# Redesigning a Three-Helix Minibinder Against a Phosphopantetheine-Containing Protein

## The starting design and how it sits

The target is a phosphopantetheine-containing protein from Pseudonocardiaceae, possibly one domain of a longer chain. Proteins of this kind carry their cofactor on a conserved serine.

Target sequence: MTTTPLDPRRAREAVNEALLEIVPDADVASLGPDDELRQTLELDSMDFLAFARRLSESTGQPIDEYDYDRLTTVRACVDLLTSRR

The binder is a minibinder of 70 residues.

Starting design: SRFERRWAVKEELLRELQEEYPELRVPAEAFINFVNERAAQVRSEEELEALERQVRELSEGMLELVRAFA

Predicted complex (target, then binder):
């Protein structure tokens, strides 16, 4: 094994925490794993950049511009964080 | 308000970008000043919606600048 991916539960927690930092008014508990994050939470490009930066900081994983288009749903974020890089 | 809470987060990001990327200092300051001045003048829902649209447009421009210098 060449990498040690995050546990999916830890990844989900990190995503939820980052979302609450960006949109403190969000009902993250009601968010389904396949809900489109930008549309559902009405995030613009700067909100999304902030989300990506906080997610990278909390998980220690680099998240760059090639990753931004993959961070569309909670499930997709968890998949990115838990996948082998 | 929802706008105010979300703008506070975005303003914080802009100030982080200013410190991290000197090339962004002037455009980030202009963005912050424009929004704060316009937010103080909002009197109606229509004006708030217009400001929200302007913030989204400015956010797209800022992201392109970040990509150019980061």
């Amino acid at each position: 094994m060449t990498t040690t991916p995050l546990d999916p539960r830890r990844a989900r927690e990190a995503v939820n925490e980052a979302l609450l930092e960006i949109v403190p008014d969000a009902d993250v508990a009601s968010l389904g794993p396949d809900d489109e994050l930008r549309q559902t939470l009405e995030l613009d490009s700067m909100d999304f950049l902030a989300f990506a930066r906080r997610l990278s900081e909390s998980t220690g994983q680099p998240i760059d511009e090639y990753d931004y288009d993959r961070l569309t749903t909670v499930r997709a974020c968890v998949d990115l964080l838990t996948s082998r890089r | 308000s929802r706008f105010e809470r979300r703008w506070a987060v975005k303003e914080e990001l802009l100030r982080e970008l200013q410190e991290e990327y000197p090339e962004l200092r002037v455009p980030a300051e202009a963005f912050i000043n424009f929004v704060n001045e316009r937010a103080a003048q909002v009197r109606s829902e229509e004006e708030l919606e217009a400001l929200e649209r302007q913030v989204r447009e400015l956010s797209e421009g800022m992201l392109e600048l970040v990509r150019a210098f980061a």

Helix 1 and helix 3 of the binder faced the target. Along helix 1, the binder's R2 and R6 met the target's acidic D25, and the side chain of R6 also hydrogen-bonded to the backbone of L41 and E42. V9 rested against I22, and K10 formed salt bridges with D44 and D47. L13 sat among M46, L49, A50 and R53, while E16 and E20 reached the target's arginines. On helix 3, S59 and E60 hydrogen-bonded to D44 and S45, and M62, L63 and V66 supplied greasy contacts. The site is therefore mixed: an acidic rim, a nonpolar patch around M46, and a basic edge at R53 and R54.

All structures and binding effects described here were computed, with a model judging each interface; nothing was measured. Each round altered the parent, meaning the best design so far, and a variant became the new parent only if it was predicted to improve on it.

## Round 1: E20 to D and E60 to I

This round combined E to D at position 20, on helix 1, with E to I at position 60, on helix 3. The pair was expected to hurt binding, and the parent was kept. D20 still formed the salt bridge with the target's R53 that E20 had made. At position 60, the hydrogen bond to S45 disappeared, leaving only a slight contact. Isoleucine's side chain cannot hydrogen-bond, which may account for the decline, though the substitutions were not separated.

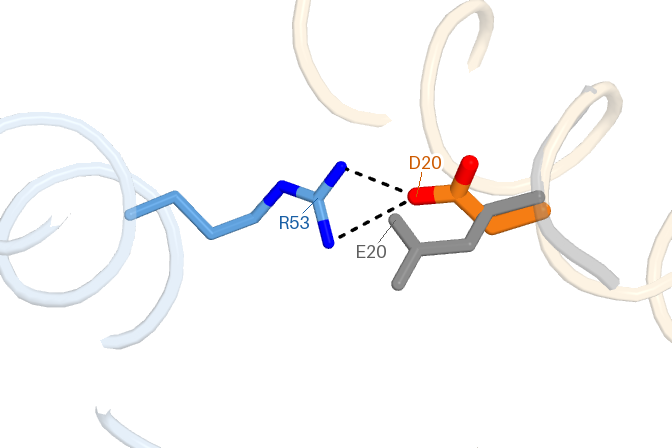
Close-up of E to D at position 20, the old binder laid onto the new pose, with the old side chain gray, the new one orange and the target's R53 blue. Here and below, any dashes link polar atoms that lie close in one sampled model; some don't hold up in repeat predictions, and the text doesn't count them.

## Round 2: R5 to K and M62 to K

Here R became K at position 5 on helix 1, and M became K at position 62 on helix 3. The modelled interface deteriorated badly, so the parent stayed. Before the change, R5 only grazed the target's D25, while M62 lay against M46. Afterwards the model could not place the binder reliably, so no new contacts can be read. Arginine to lysine keeps the positive charge; putting a charge where a nonpolar side chain met M46 is the likelier problem, but that is an inference.

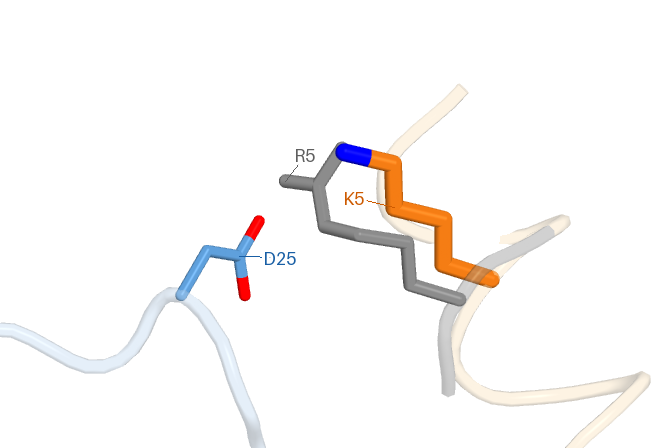
Close-up of R to K at position 5, with the target's D25.

## Round 3: L13 to F and E19 to A

L to F at position 13 was paired with E to A at position 19, both on helix 1. Together they were expected to help, and the variant became the new parent. F13 kept the neighbors L13 had: the target's M46, L49, A50 and R53. Position 19 had no steady contact before or after. Elsewhere, K10 lost its contact with M46 and E16 its salt bridge with R53, so the gain did not come from a longer list of contacts. A larger aromatic ring may fill the nonpolar patch better, though a contribution from losing the charge at position 19 cannot be excluded.

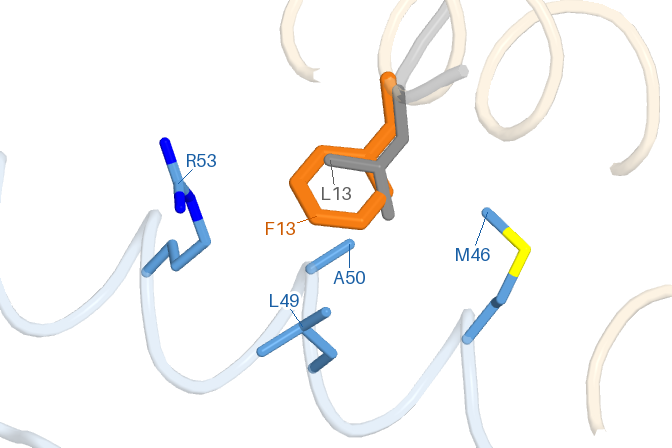
Close-up of L to F at position 13, with the target's M46, L49, A50 and R53.

## Round 4: L63 to H and A68 to L

Both substitutions fell on helix 3: L to H at position 63 and A to L at position 68. The modelled interface improved again, and this variant became the parent. H63 stayed against the target's S45 and L49 and added a hydrogen bond to S45, which leucine could not have made. L68, like A68, had no steady target contact. R67 gained a salt bridge with the target's E65, while E60 lost its hydrogen bond to S45 and S59 its packing against D44. The polar match between H63 and S45 is a plausible source of the benefit, but the pair was tested only together.

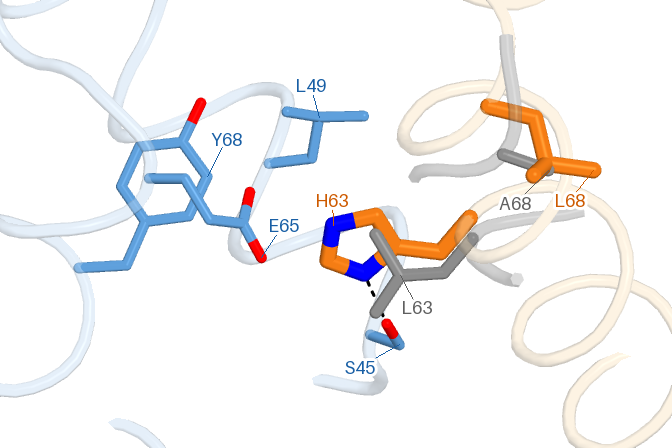
Close-up of L to H at position 63 and A to L at position 68, with the target's S45, L49, E65 and Y68.

## Round 5: Y21 to N and R56 to A

Y became N at position 21, in the loop after helix 1, and R became A at position 56 on helix 3. Little change was predicted, and the parent was retained. Y21 had only brushed the target's R53, and N21 lost even that. R56 and A56 both made slight contact with D44. Neither side chain was doing much in the parent, which fits the flat result.

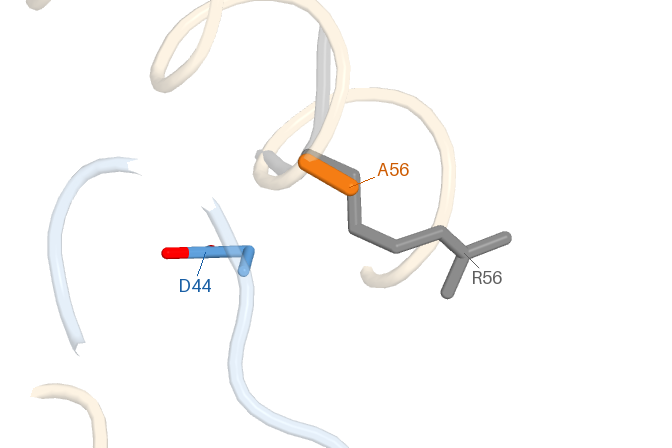
Close-up of R to A at position 56, with the target's D44.

## Round 6: F13 to Y and M62 to V

The next variant carried Y in place of F at position 13, on helix 1, and V in place of M at position 62, on helix 3. A large loss was predicted, and the parent stayed in place. Yet Y13 touched the same target residues as F13, and V62 still met M46. The listed contacts do not explain so steep a drop. One possibility is that tyrosine's added hydroxyl sits poorly in a largely nonpolar setting; valine's smaller size could also matter.

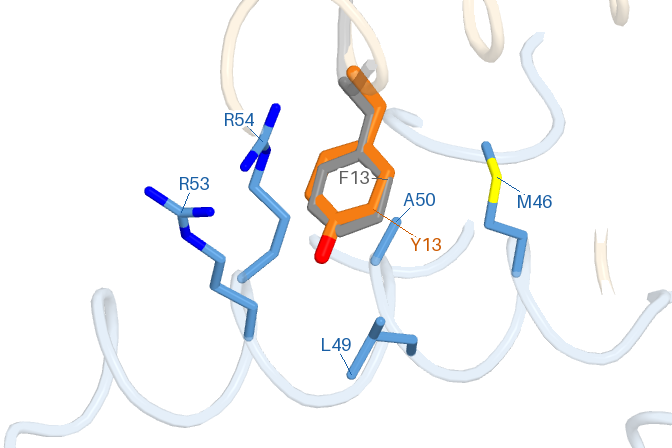
Close-up of F to Y at position 13, with the target's M46, L49, A50, R53 and R54.

## Round 7: R5 to A and E60 to Q

R to A at position 5, on helix 1, was joined by E to Q at position 60, on helix 3. The modelled interface was essentially unchanged, and the parent was kept. A5 made the same slight contact with the target's P24 that R5 had. Q60 hydrogen-bonded to S45, where E60 in this parent had only grazed it. Meanwhile the unaltered R2 lost its salt bridge with D25. A neutral side chain that can still hydrogen-bond seems acceptable at position 60.

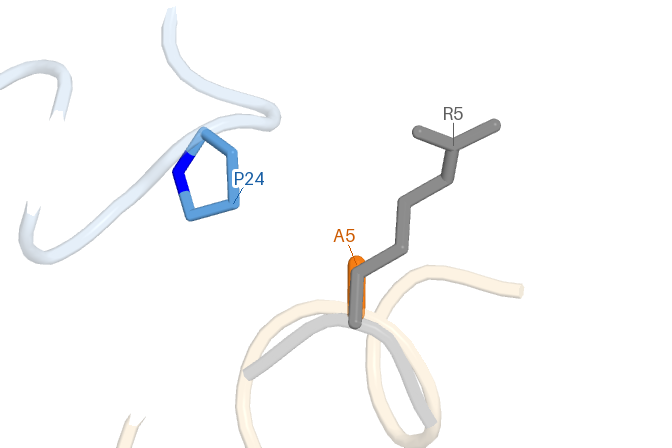
Close-up of R to A at position 5, with the target's P24.

## Round 8: R6 to I, F13 to Y and L14 to F

Three helix 1 positions changed at once: R to I at position 6, F to Y at position 13 and L to F at position 14. Binding was expected to suffer severely, and the parent was not replaced. R6 had met V23, paired with D25 and hydrogen-bonded to the backbone of L41 and E42; I6 had no steady contact at all. Y13 and F14 kept the target neighbors of the residues they replaced. Isoleucine has neither charge nor hydrogen-bonding groups in its side chain, so the loss at position 6 is a natural suspect, without being isolated.

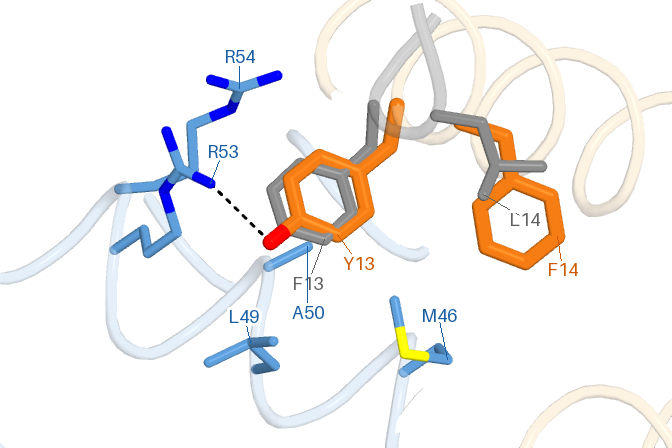
Close-up of F to Y at position 13 and L to F at position 14, with the target's M46, L49, A50, R53 and R54.

## Round 9: R2 to W, K10 to E and Y21 to F

This round put W for R at position 2 and E for K at position 10, both on helix 1, and F for Y at position 21 in the following loop. The predicted effect was strongly harmful, leaving the parent as it was. R2 had paired with the target's D25 and E42, and K10 with D44 and D47; Y21 had contributed little. The variant gave no dependable placement, so its contacts are unknown. Reversing the charge at position 10 would set glutamate against an acidic surface, a likely source of repulsion.

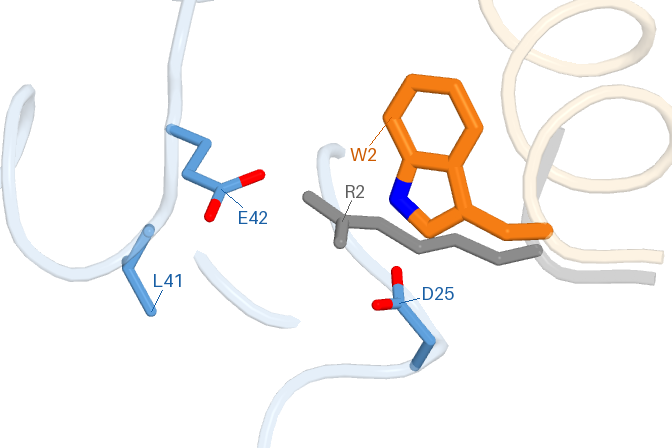
Close-up of R to W at position 2, the variant laid onto the earlier design's pose, with the target's D25, L41 and E42.

## Round 10: R6 to P, F13 to L and Y21 to F

P replaced R at position 6 and L replaced F at position 13, both on helix 1, while F replaced Y at position 21 in the loop. The modelled interface again deteriorated greatly, and the parent was unchanged. In the parent, R6 joined the acidic rim and F13 the patch around M46. With the substitutions, the model found no trustworthy arrangement. Proline commonly disrupts helices, which could have disturbed helix 1 as well as removing arginine's contacts.

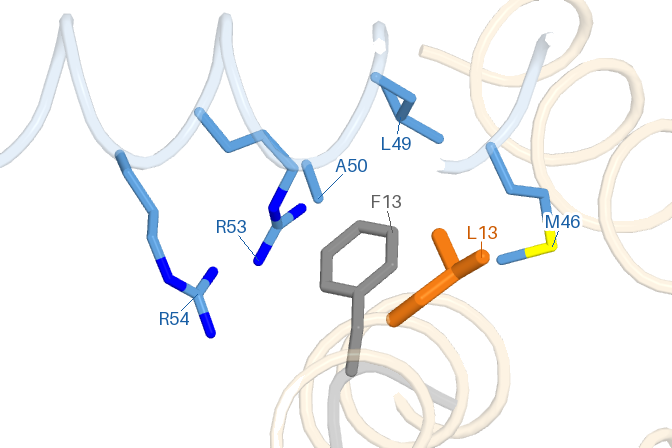
Close-up of F to L at position 13, the variant laid onto the earlier design's pose, with the target's M46, L49, A50, R53 and R54.

## Round 11: G61 to Q and L68 to R

On helix 3, G became Q at position 61 and L became R at position 68. The prediction was nearly level with the parent, which was retained. None of the side chains, old or new, had a steady target contact. Both positions appear to lie outside the working interface, so a muted response is unsurprising.

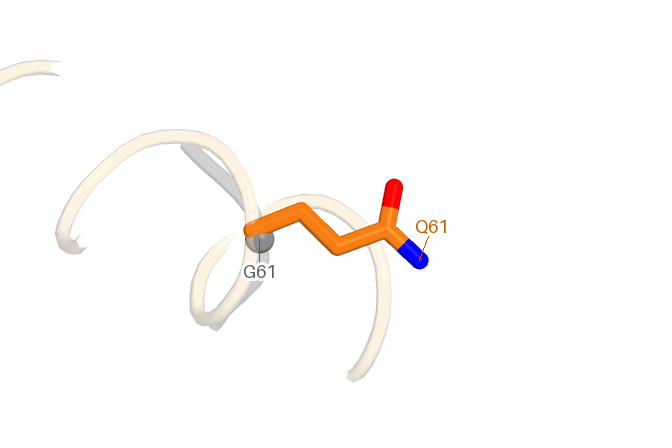
Close-up of G to Q at position 61, where no target residue is close enough to be drawn.

## Round 12: V9 to R, F13 to L and H63 to A

R took the place of V at position 9 and L that of F at position 13, both on helix 1; on helix 3, A took the place of H at position 63. The combination was expected to hurt binding greatly, and the parent remained. V9 had rested against the target's I22 and P24, whereas R9 hydrogen-bonded to the backbone of E21 instead. L13 kept M46 and A50 but lost L49 and R53. A63 still touched S45, without the hydrogen bond or the contact with L49. Less nonpolar contact is a reasonable common thread, but the shares are unknown.

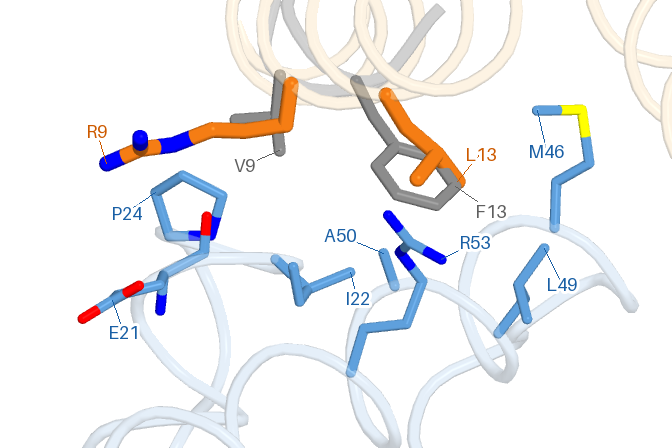
Close-up of V to R at position 9 and F to L at position 13, with the target's E21, I22, P24, M46, L49, A50 and R53.

## Round 13: R2 to Q and R56 to V

R gave way to Q at position 2, near the start of helix 1, and to V at position 56 on helix 3. The predicted strength hardly moved, and the parent was kept. Q2 lost the salt bridges R2 had made with the target's D25 and E42, while V56 gained a fuller contact with D44. The R2 salt bridges may be worth little here, although a small loss could have been offset at position 56.

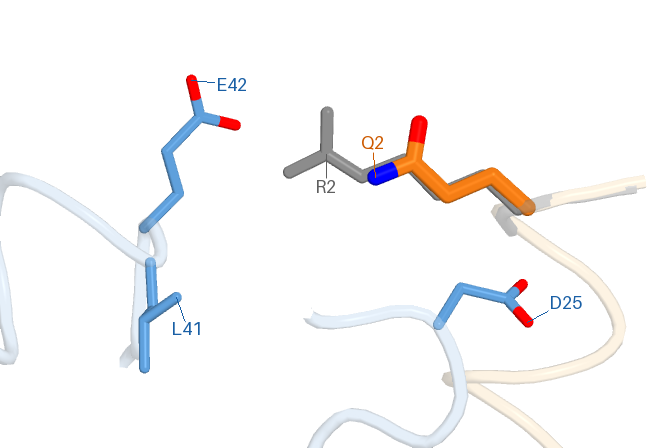
Close-up of R to Q at position 2, with the target's D25, L41 and E42.

## Round 14: K10 to G and R67 to Y

G stood in for K at position 10 on helix 1, and Y for R at position 67 on helix 3. A large deterioration was predicted, so the parent carried on. K10's salt bridges with the target's D44 and D47 vanished, leaving G10 with a faint contact to M46. Y67 still touched E65 but could not form arginine's salt bridge. Both substitutions removed positive charge facing acidic residues, which may explain the direction of the result.

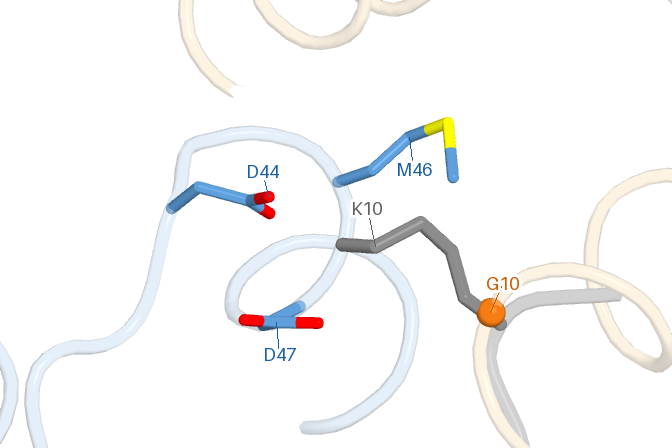
Close-up of K to G at position 10, with the target's D44, M46 and D47.

## Round 15: R2 to E, E11 to R and M62 to F

On helix 1, R became E at position 2 and E became R at position 11; on helix 3, M became F at position 62. The modelled interface improved, and this variant became the parent. E2 stayed near the target's D25 despite their like charges, but R5 now paired with D25 and R6 with D47. Position 11 had no steady contact in either form. F62 remained against M46, as M62 had been, and E16 regained its salt bridge with R53. The larger aromatic ring at position 62 may have helped, but the substitutions were never tested apart.

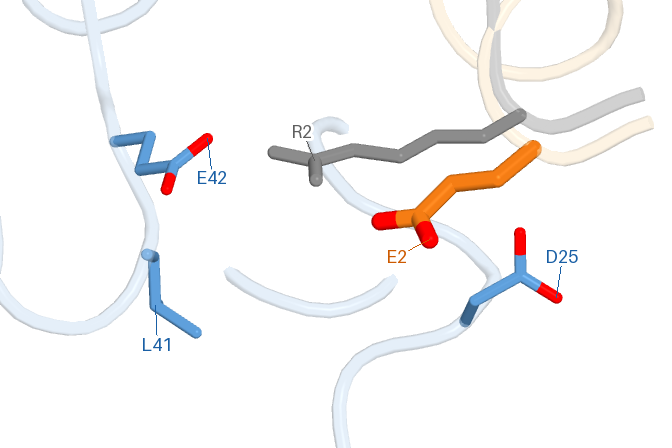
Close-up of R to E at position 2, with the target's D25, L41 and E42.

## Round 16: L14 to F, E60 to M and F62 to W

F replaced L at position 14 on helix 1, while M replaced E at position 60 and W replaced F at position 62 on helix 3. The variant was expected to bind far less well, and the parent was kept. F14 met the target's M46 more fully than L14 had, and W62 held its place there. M60, however, lost E60's hydrogen bond to S45, and H63 lost its own bond to the same serine. Weakened polar contact at S45 is one plausible reason; tryptophan's bulk is another.

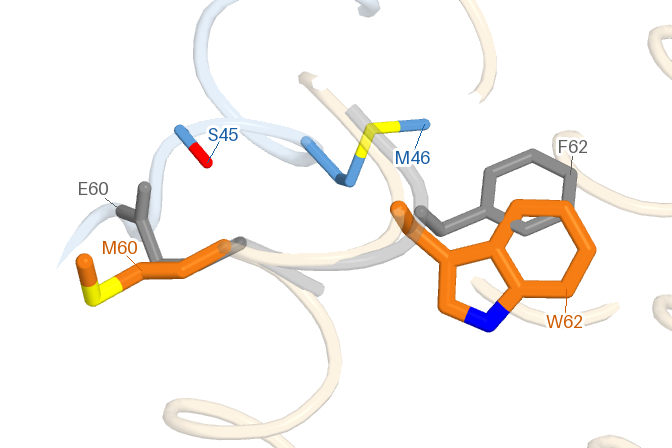
Close-up of F to W at position 62 and E to M at position 60, with the target's S45 and M46.

## Round 17: E2 to R, E16 to R and L17 to A

All three substitutions lay on helix 1: E to R at position 2, E to R at position 16 and L to A at position 17. A plain loss was predicted, and the parent was not displaced. R2 recovered salt bridges with the target's D25 and E42, but R16 had no steady contact where E16 had paired with R53 and R54. A17 lost the slight contacts L17 had made with M46 and R53. Placing arginine near the target's arginines probably invited repulsion, though position 17 may also have contributed.

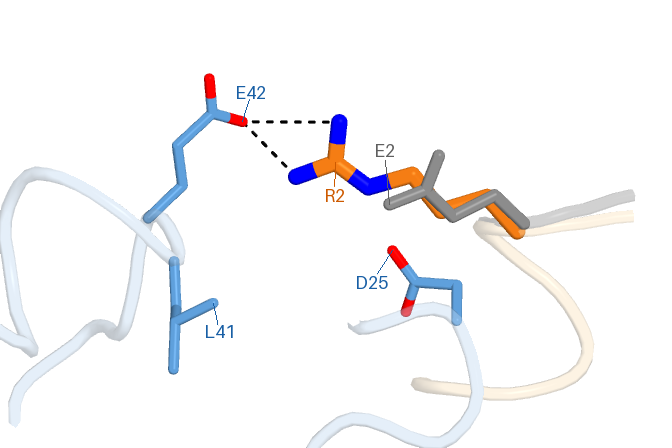
Close-up of E to R at position 2, with the target's D25, L41 and E42.

## The final design

The best design overall was the variant from round 15, predicted to bind far better than the starting design. It carried E2, R11, F13, A19, F62, H63 and L68 in place of the original residues.

Final design: SEFERRWAVKREFLRELQAEYPELRVPAEAFINFVNERAAQVRSEEELEALERQVRELSEGFHELVRLFA

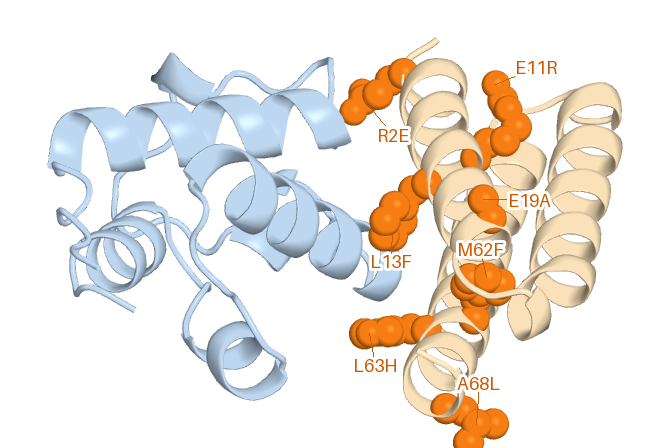
The whole final complex, with the target pale blue, the binder pale orange and the side chains that differ from the start shown as orange spheres.

## What this target wants from a binder

The predictions favored a binder whose charges mirror the target's and whose center is nonpolar. Positive side chains suited the acidic rim: R6 beside V23, L41, E42 and D47, and K10 against D44 and D47. Every variant that replaced either one was predicted to be far worse, always alongside other substitutions. Farther along helix 1, E16 suited the target's R53 and R54, and the round that reversed its charge lost ground.

The patch around M46 favored phenylalanine at positions 13 and 62. Rounds with leucine or tyrosine at 13, or with lysine, valine or tryptophan at 62, fared much worse, though none tested such a change alone. V9, against I22 and P24, is best kept nonpolar, on the evidence of one combined round. Near S45, the predictions favored histidine at 63 and a side chain able to hydrogen-bond at 60; glutamine there was tolerated, while rounds with isoleucine or methionine declined.

Other positions offered more freedom. Position 2 accepted glutamine without clear cost and held glutamate in the best design, so its salt bridges look dispensable. Positions 56, 61 and 68 also tolerated change. Alanine at position 5 was neutral in an earlier parent, but R5 pairs with D25 in the final model, so that freedom may no longer hold.

The changes to avoid first are negative charge at position 10, loss of arginine at position 6, and positive charge at positions 16 and 62. The most useful next step would be testing the substitutions at 13, 62 and 63 singly, since their individual contributions remain unresolved.